Single substitutions in a minibinder against an Exiguobacterium phosphoesterase domain

The binder covers a loop-rich surface of a calcineurin-like phosphoesterase domain-containing protein from Exiguobacterium. On this surface, a tryptophan, an isoleucine and a phenylalanine lie among histidines, acidic side chains and a pair of adjacent lysines. The binder is a helical protein of 63 residues that meets the target mainly through its third helix, with further contacts from the first and fourth.

Target sequence: MKLAIISDPHGSFDDLKAVLESVRRETEHILCLGDLYECHIGKKRRNERFHEVSDVVTYDPDYEALLTFPSLRGNQEERIDEVLVVSHPVKTRIALLPEQTTLDEALFLHGHQVKWSPDWEPLVEKGKYPLVFIGHSHIPGIYRKGRSIPWEIGQPFVLKKKRYVINVGAVIFDREWCLYDTKTRTVTRMKA

Starting binder sequence: RKREAFRDLYQRLDLDDPDQVRRVMLPVVAAGDPDVDRLLRKNLHDFFGEEGDALAAEILAAR

In silico complex, binder last:
Amino acid sequence: MKLAIISDPHGSFDDLKAVLESVRRETEHILCLGDLYECHIGKKRRNERFHEVSDVVTYDPDYEALLTFPSLRGNQEERIDEVLVVSHPVKTRIALLPEQTTLDEALFLHGHQVKWSPDWEPLVEKGKYPLVFIGHSHIPGIYRKGRSIPWEIGQPFVLKKKRYVINVGAVIFDREWCLYDTKTRTVTRMKA
Amino acid sequence: RKREAFRDLYQRLDLDDPDQVRRVMLPVVAAGDPDVDRLLRKNLHDFFGEEGDALAAEILAAR
Repeated sequence: MKLAIISDPHGSFDDLKAVLESVRRETEHILCLGDLYECHIGKKRRNERFHEVSDVVTYDPDYEALLTFPSLRGNQEERIDEVLVVSHPVKTRIALLPEQTTLDEALFLHGHQVKWSPDWEPLVEKGKYPLVFIGHSHIPGIYRKGRSIPWEIGQPFVLKKKRYVINVGAVIFDREWCLYDTKTRTVTRMKA
Repeated sequence: RKREAFRDLYQRLDLDDPDQVRRVMLPVVAAGDPDVDRLLRKNLHDFFGEEGDALAAEILAAR
């Protein structure tokens, strides 16, 4: 099957719409790795609590209508849930988001759970899943044994070795995503 | 090289001093490397939230 892996739309209607239109040309199967929203509250104010939704997150019904695909929980969702202390549909959606999921040999997670080098390269410990797909950094890349591998936009990369970490990049600003073909074991760096 | 320069300078920032943040980061983004732009936006947003978005936009616009 072909799976479109997107990440980090951060509440951008225009960027997400453009990426979804690009995805539809390739496959009907979509997974988002999280950060569906953008929390207005950074780490500096993480101990504050807010009763007004608009102080924490922009709730846009047009954006919500685009969210028709499965998603994981990212660090933005965790922050919104932590600092917003009123009931709201945005918190209801966030509560239903899983931390991770799997498909065959692949593990999917947002990426805030793994360690990162000072250069923002993922330091993913060897686990039971040969393939690990992440976002979080907004920097697309393929990694093997801690080293990045050249990955050209539009060129299917054949995963010839056992273990890889794939960063799918971000929907916001750059409109980047990953096409994963499980039959050919290829990943393609996409840009809408 | 550009990501290493960003890393080294960002780790030394006084995040309570936005004038220092502007001064230090402006030459770092001057080359227009997309990865550095992404890291600037991400790191300032992670710490400041919406205020970090405004600061990143200001710095990127000023280069």

All structures and changes in binding described here are computed predictions, and none has been checked by measurement. Each mutant carries one substitution in the binder and is compared with the reference, meaning the best design up to that point. The first reference is the starting binder.

(1) The R1S mutant is predicted to form a tighter complex with the target than the reference does. Arg1, in the loop at the binder's N terminus, has no lasting contact with the target, whereas Ser1 forms a hydrogen bond with target Asp119. A short hydroxyl side chain may be easier to hold against this carboxylate than a long, flexible arginine. R1S is carried forward.

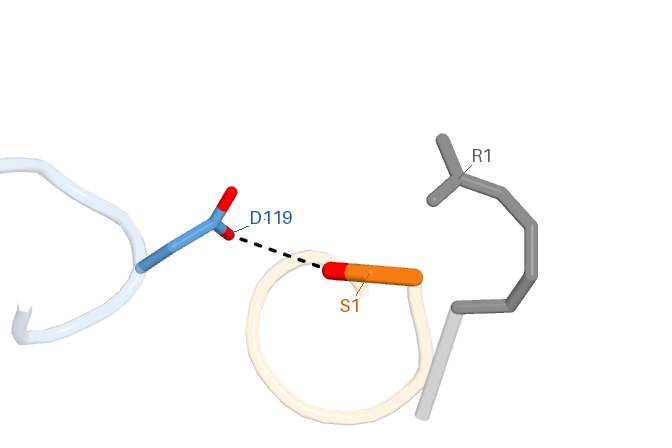
Close-up of R1S, with the old side chain in gray, the new one in orange and target Asp119 in blue. Here and below, any dashes link polar atoms that lie close in one sampled model; the text follows the consensus of the predictions, so the two can differ.

(2) Predicted binding to the target is reduced after R41I. Arg41, in binder helix 3, lies against target Phe173, but isoleucine finds no stable partner. The shorter, branched side chain probably cannot reach the aromatic ring. Among other shifts, hydrogen bonds are lost from binder Arg3 to the backbone of target Asp119 and from binder Lys42 to target His136. The reference keeps Arg41.

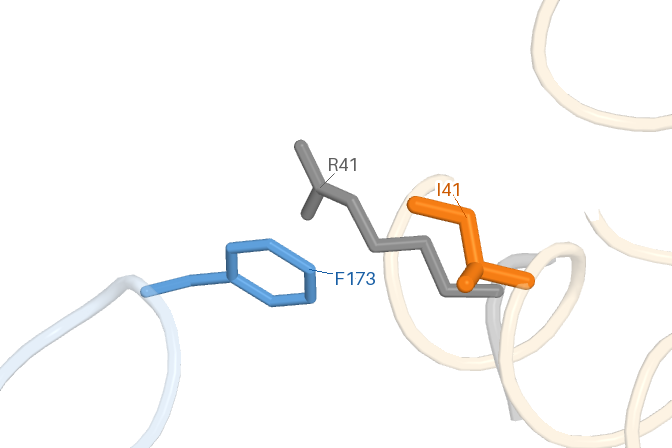
Close-up of R41I with target Phe173.

(3) For D53Y, the predicted outcome is essentially no change in affinity. Asp53, in binder helix 4, sits near the similarly charged target Glu38. Tyrosine removes that pairing, rests against target Glu38, Ile172 and Phe173, and hydrogen bonds to target His10. However, binder Lys42 and His45 lose their hydrogen bonds to target His136 and Gln76, respectively, and binder Glu50 now brings its own negative charge near Glu38. The gains and costs may cancel, and D53Y is not adopted.

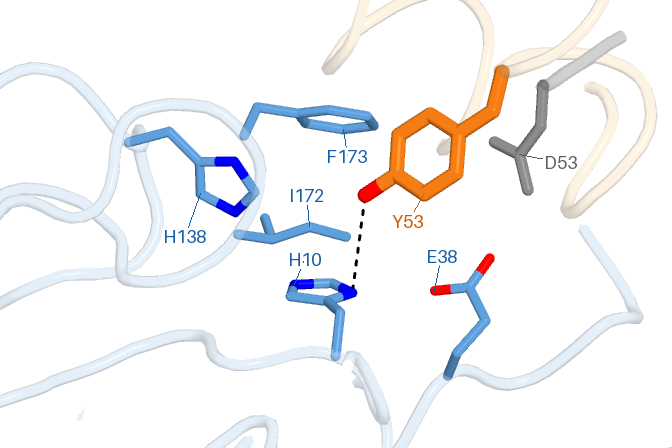
Close-up of D53Y with target His10, Glu38, His138, Ile172 and Phe173.

(4) Grafting F48N onto the reference is expected to loosen its grip on the target. Phe48, in binder helix 3, leans on target Lys44, while asparagine only grazes target Gly42 and Lys44. New contacts elsewhere, including a salt bridge from binder Asp16 to target Lys44, do not make up the difference. Asparagine is polar and a poor helix former, and either property could be unsuitable here. The reference is unchanged.

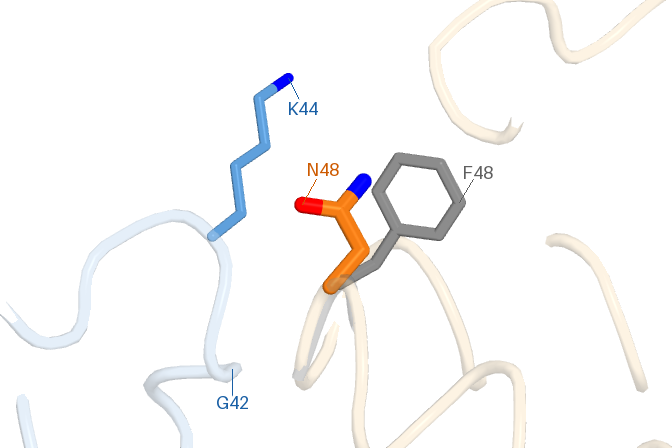
Close-up of F48N with target Gly42 and Lys44.

(5) H45R pushes predicted binding sharply downward. His45, in binder helix 3, sits against target Glu38 and hydrogen bonds to target Gln76 and the backbone of target Cys39. Arginine keeps the Glu38 and Cys39 contacts and adds a salt bridge to Glu38, but the Gln76 bond is lost and binder Phe48 comes away from target Lys44. A plausible reading is that the site fits a compact ring better than a long side chain, even one of complementary charge. His45 is retained.

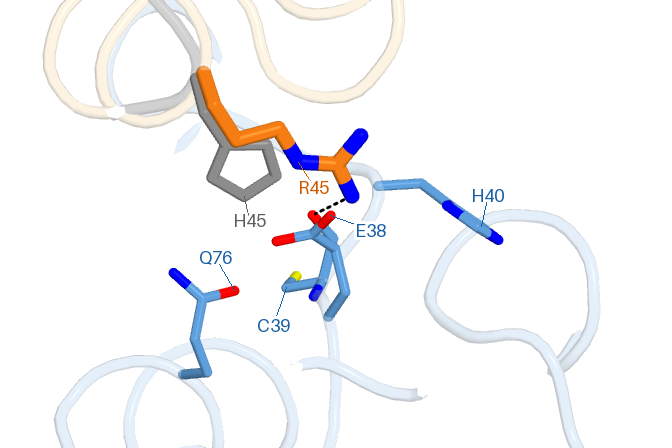
Close-up of H45R with target Glu38, Cys39, His40 and Gln76.

(6) The complex with the E4G mutant is modelled as far weaker than that with the reference. Glu4, in binder helix 1, makes a backbone hydrogen bond to target Asp119, although the two side chains carry the same charge. The mutant cannot be placed reliably on the target, so its contacts are unknown. Glycine may destabilize the start of the helix, at a cost greater than any relief from repulsion. Glu4 stays.

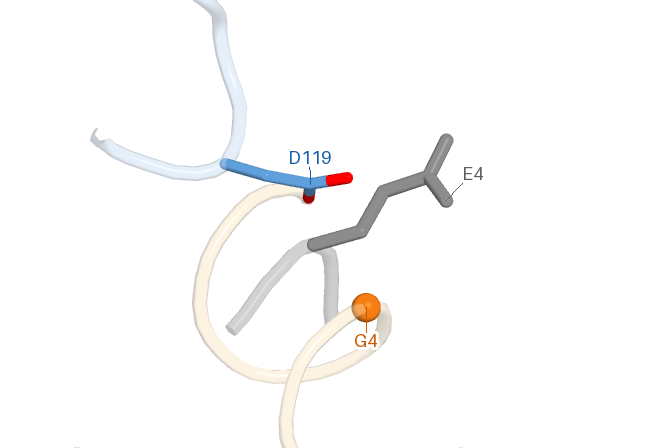
Close-up of E4G with target Asp119, the mutant being laid onto the pose of the reference.

(7) Computed binding is greatly reduced after L39E. Leu39, in binder helix 3, nestles against target Trp120 and Ile139. Glutamate trades both nonpolar contacts for a hydrogen bond to Trp120. Binder Asp35 also parts from Ile139, and binder Arg38 loses its salt bridge to target Glu176. Placing a charge on this hydrophobic patch probably costs more in lost hydration and packing than the hydrogen bond returns. Leu39 is kept.

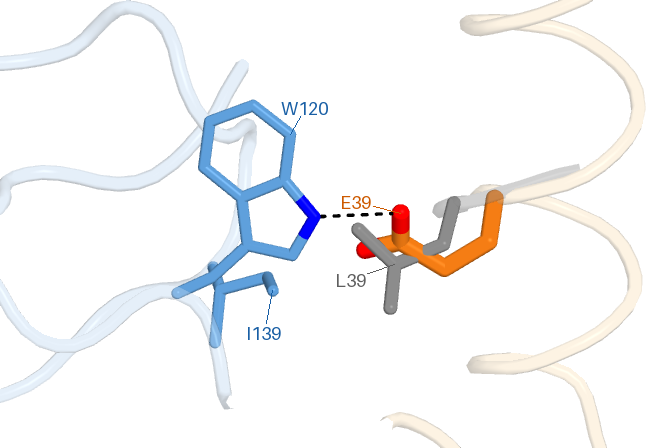
Close-up of L39E with target Trp120 and Ile139.

(8) For R41L, the predicted outcome is a large loss of affinity. Like isoleucine, leucine gives up the contact between binder Arg41 and target Phe173 and makes no lasting one in its place. Leucine is well suited to helices, so poor helix formation is an unlikely explanation. The ring appears to favor the reach or the flat, cationic tip of arginine over a simple hydrocarbon. The substitution is set aside.

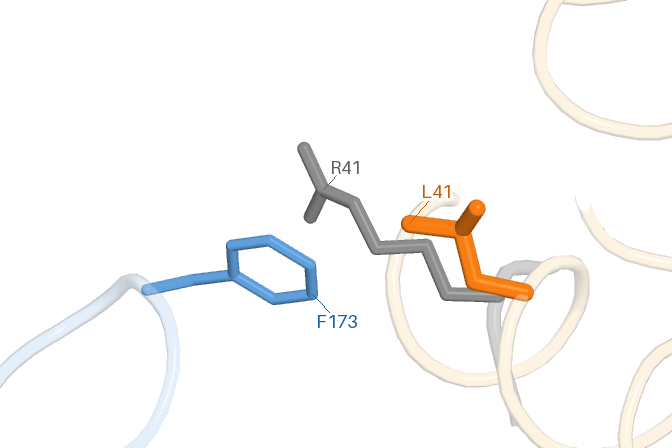
Close-up of R41L with target Phe173.

(9) Introducing F48L into the reference improves its predicted grip on the target. Whereas binder Phe48 rests on target Lys44, leucine only brushes target His40, Gly42 and Lys44, so the direct contacts do not explain the gain. Salt bridges appear from binder Arg7 to target Asp119 and from binder Asp16 to target Lys44, though the latter also forms with F48N. Unlike asparagine, leucine is nonpolar and favors a helix, and it may let the binder settle better than the bulkier ring does. F48L joins R1S in the reference.

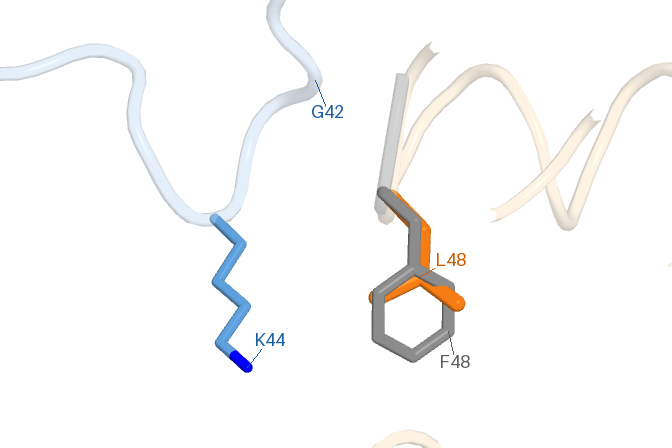
Close-up of F48L with target Gly42 and Lys44.

(10) D46H drives computed binding steeply downward. Asp46, in binder helix 3, shares a main-chain hydrogen bond with target Lys43, and no dependable bound arrangement emerges for the histidine mutant. Histidine could in principle make the same backbone bond, which suggests that the side chain matters. A small, negative aspartate may suit the neighborhood of this lysine better than a larger, mostly neutral ring. Asp46 remains.

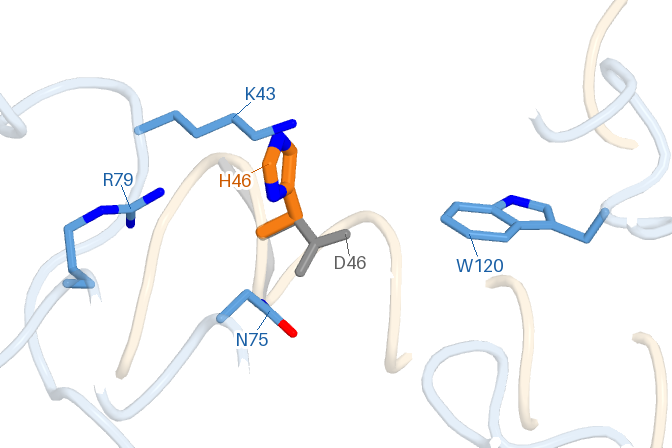
Close-up of D46H, overlaid on the pose of the reference, with target Lys43, Asn75, Arg79 and Trp120.

(11) The R38A mutant is predicted to bind the target far less tightly than the reference does. Arg38, in binder helix 3, forms salt bridges with target Asp174 and Glu176, hydrogen bonds to the backbone of target His138 and lies along target Ile139. These interactions seem to outweigh the nearby positive charge of target Arg189. Alanine has neither the charge nor the length to replace them, and the mutant's position on the target is uncertain. Arg38 is retained.

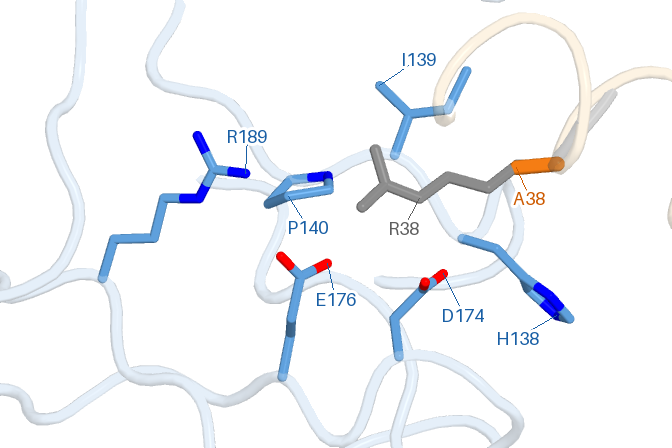
Close-up of R38A, overlaid on the pose of the reference, with target His138, Ile139, Asp174, Glu176 and Arg189.

(12) Predicted binding is also much reduced after R38L. Leucine touches target His138 but lacks the salt bridges, the backbone hydrogen bond and the Ile139 contact of binder Arg38. Nearby, binder Asp35 separates from target Ile139, and binder Leu39 from target Trp120. Together with R38A, this suggests that nonpolar bulk cannot substitute for a long cation facing the target's acidic pair. The reference stands.

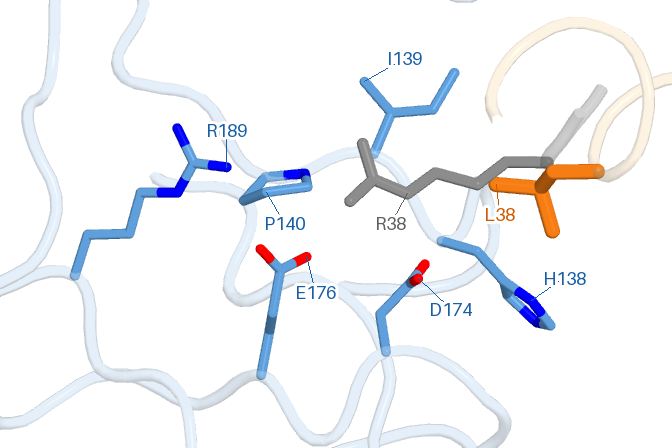
Close-up of R38L with target His138, Ile139, Asp174, Glu176 and Arg189.

(13) For D53A, the predicted outcome is a gain of affinity. Alanine removes the negative charge that binder Asp53 holds near target Glu38 and makes only glancing contact with that residue. Binder Lys42 regains contact with target Ser137, while binder His45 loses its hydrogen bond to target Gln76, which therefore appears dispensable. Relief of repulsion is the likely benefit. Tyrosine removes the same charge without a predicted gain, perhaps because its bulk forces offsetting adjustments. D53A is carried forward with R1S and F48L.

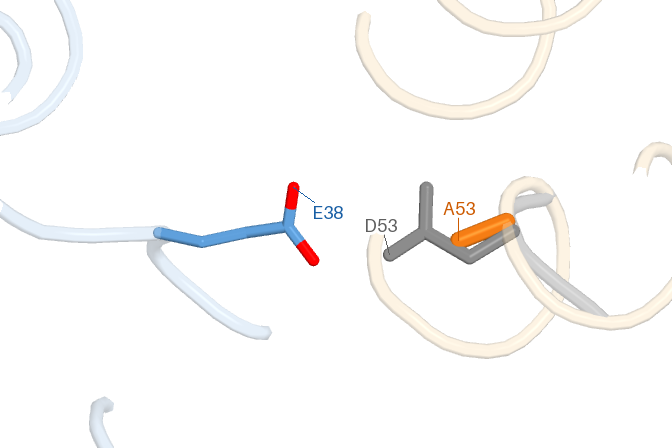
Close-up of D53A with target Glu38.

(14) Grafting R41A onto the reference is predicted to loosen its grip severely. Trimming binder Arg41 to alanine removes the contact with target Phe173 and supplies no other, and binder Arg38 also lifts off target Ile139. Since a small side chain fares poorly too, crowding is a less likely explanation at this position than the loss of arginine itself. R41A is not adopted.

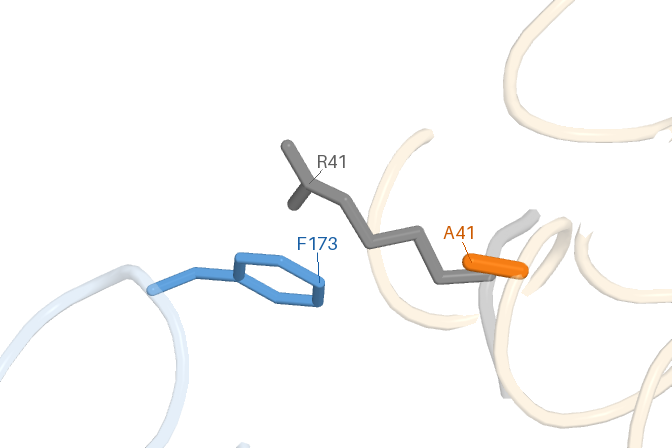
Close-up of R41A with target Phe173.

(15) D35L pushes modelled binding strongly downward. Aspartate and leucine at this position in binder helix 3 both rest against target Ile139, so that contact does not account for the result. Binder Arg3 gains a salt bridge to target Glu121 but loses its hold on target Ile139 and the Asp119 backbone. Binder Arg38 also loses its hydrogen bond to the backbone of target His138. The aspartate may help to orient these two arginines, and it stays in the reference.

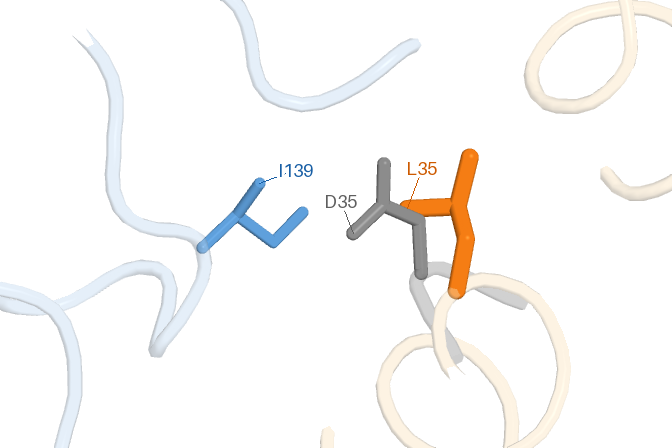
Close-up of D35L with target Ile139.

(16) The complex with the R41V mutant is predicted to be much weaker than that with the reference. Valine keeps no consistent contact where binder Arg41 meets target Phe173, and binder Arg38 again leaves target Ile139. As with isoleucine, leucine and alanine, an aliphatic side chain seems unable to reproduce what may be a cation–π interaction with the ring. Arg41 is kept.

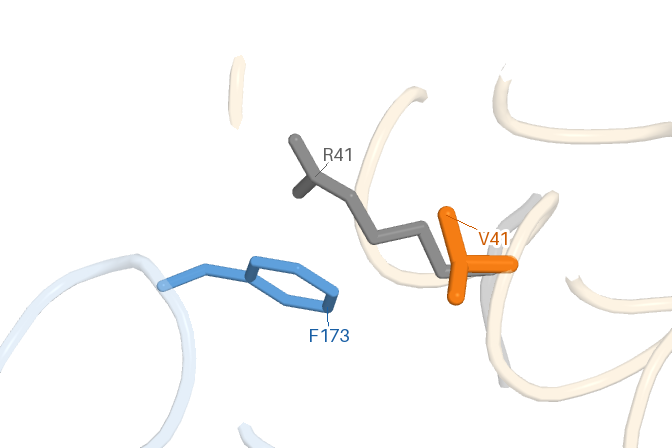
Close-up of R41V with target Phe173.

The best design overall is mutant 13, which combines R1S, F48L and D53A. It is predicted to bind far better than the starting binder, and its interface is modelled with confidence. Neither the hydrogen bond from binder Ser1 nor the salt bridge from binder Arg7 to target Asp119 persists in this model, so explanations based on them remain tentative.

Final binder sequence: SKREAFRDLYQRLDLDDPDQVRRVMLPVVAAGDPDVDRLLRKNLHDFLGEEGAALAAEILAAR

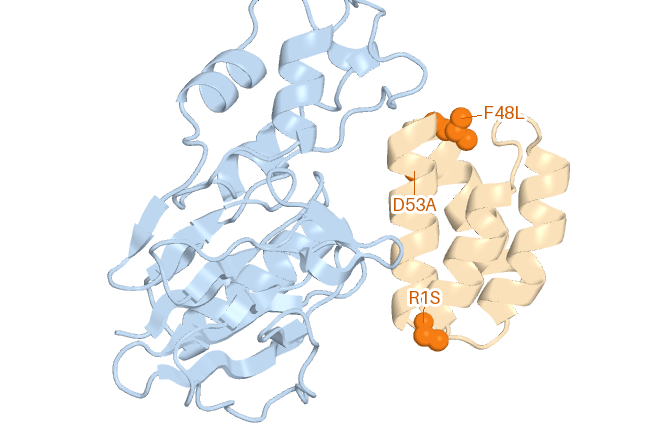
The whole final complex, with the target in pale blue, the binder in pale orange and the side chains that differ from the start as orange spheres.

For this target, the predictions favor an interface carried by binder helix 3. They call for arginine at position 38 to bridge target Asp174 and Glu176, nonpolar leucine at 39 to cover target Trp120 and Ile139, and arginine at 41 to lie on target Phe173. They also prefer a compact histidine at 45 beside target Glu38 and Cys39, and aspartates at 35 and 46, next to target Ile139 and Lys43, respectively. Binder Arg3, Arg7, Asp16, Lys42, Phe47 and Glu50 add contacts, but their preferences are untested.

Around this core, the predictions favor smaller side chains than the starting binder has: serine at position 1, leucine at 48 and an uncharged alanine at 53, opposite target Glu38. They argue against aliphatic replacements for binder Arg38, Arg41 or Asp35, a negative charge on the target's hydrophobic patch, and larger side chains such as arginine at 45 or histidine at 46. Weak helix formers, as represented by glycine at 4 and asparagine at 48, are likewise predicted to cost affinity.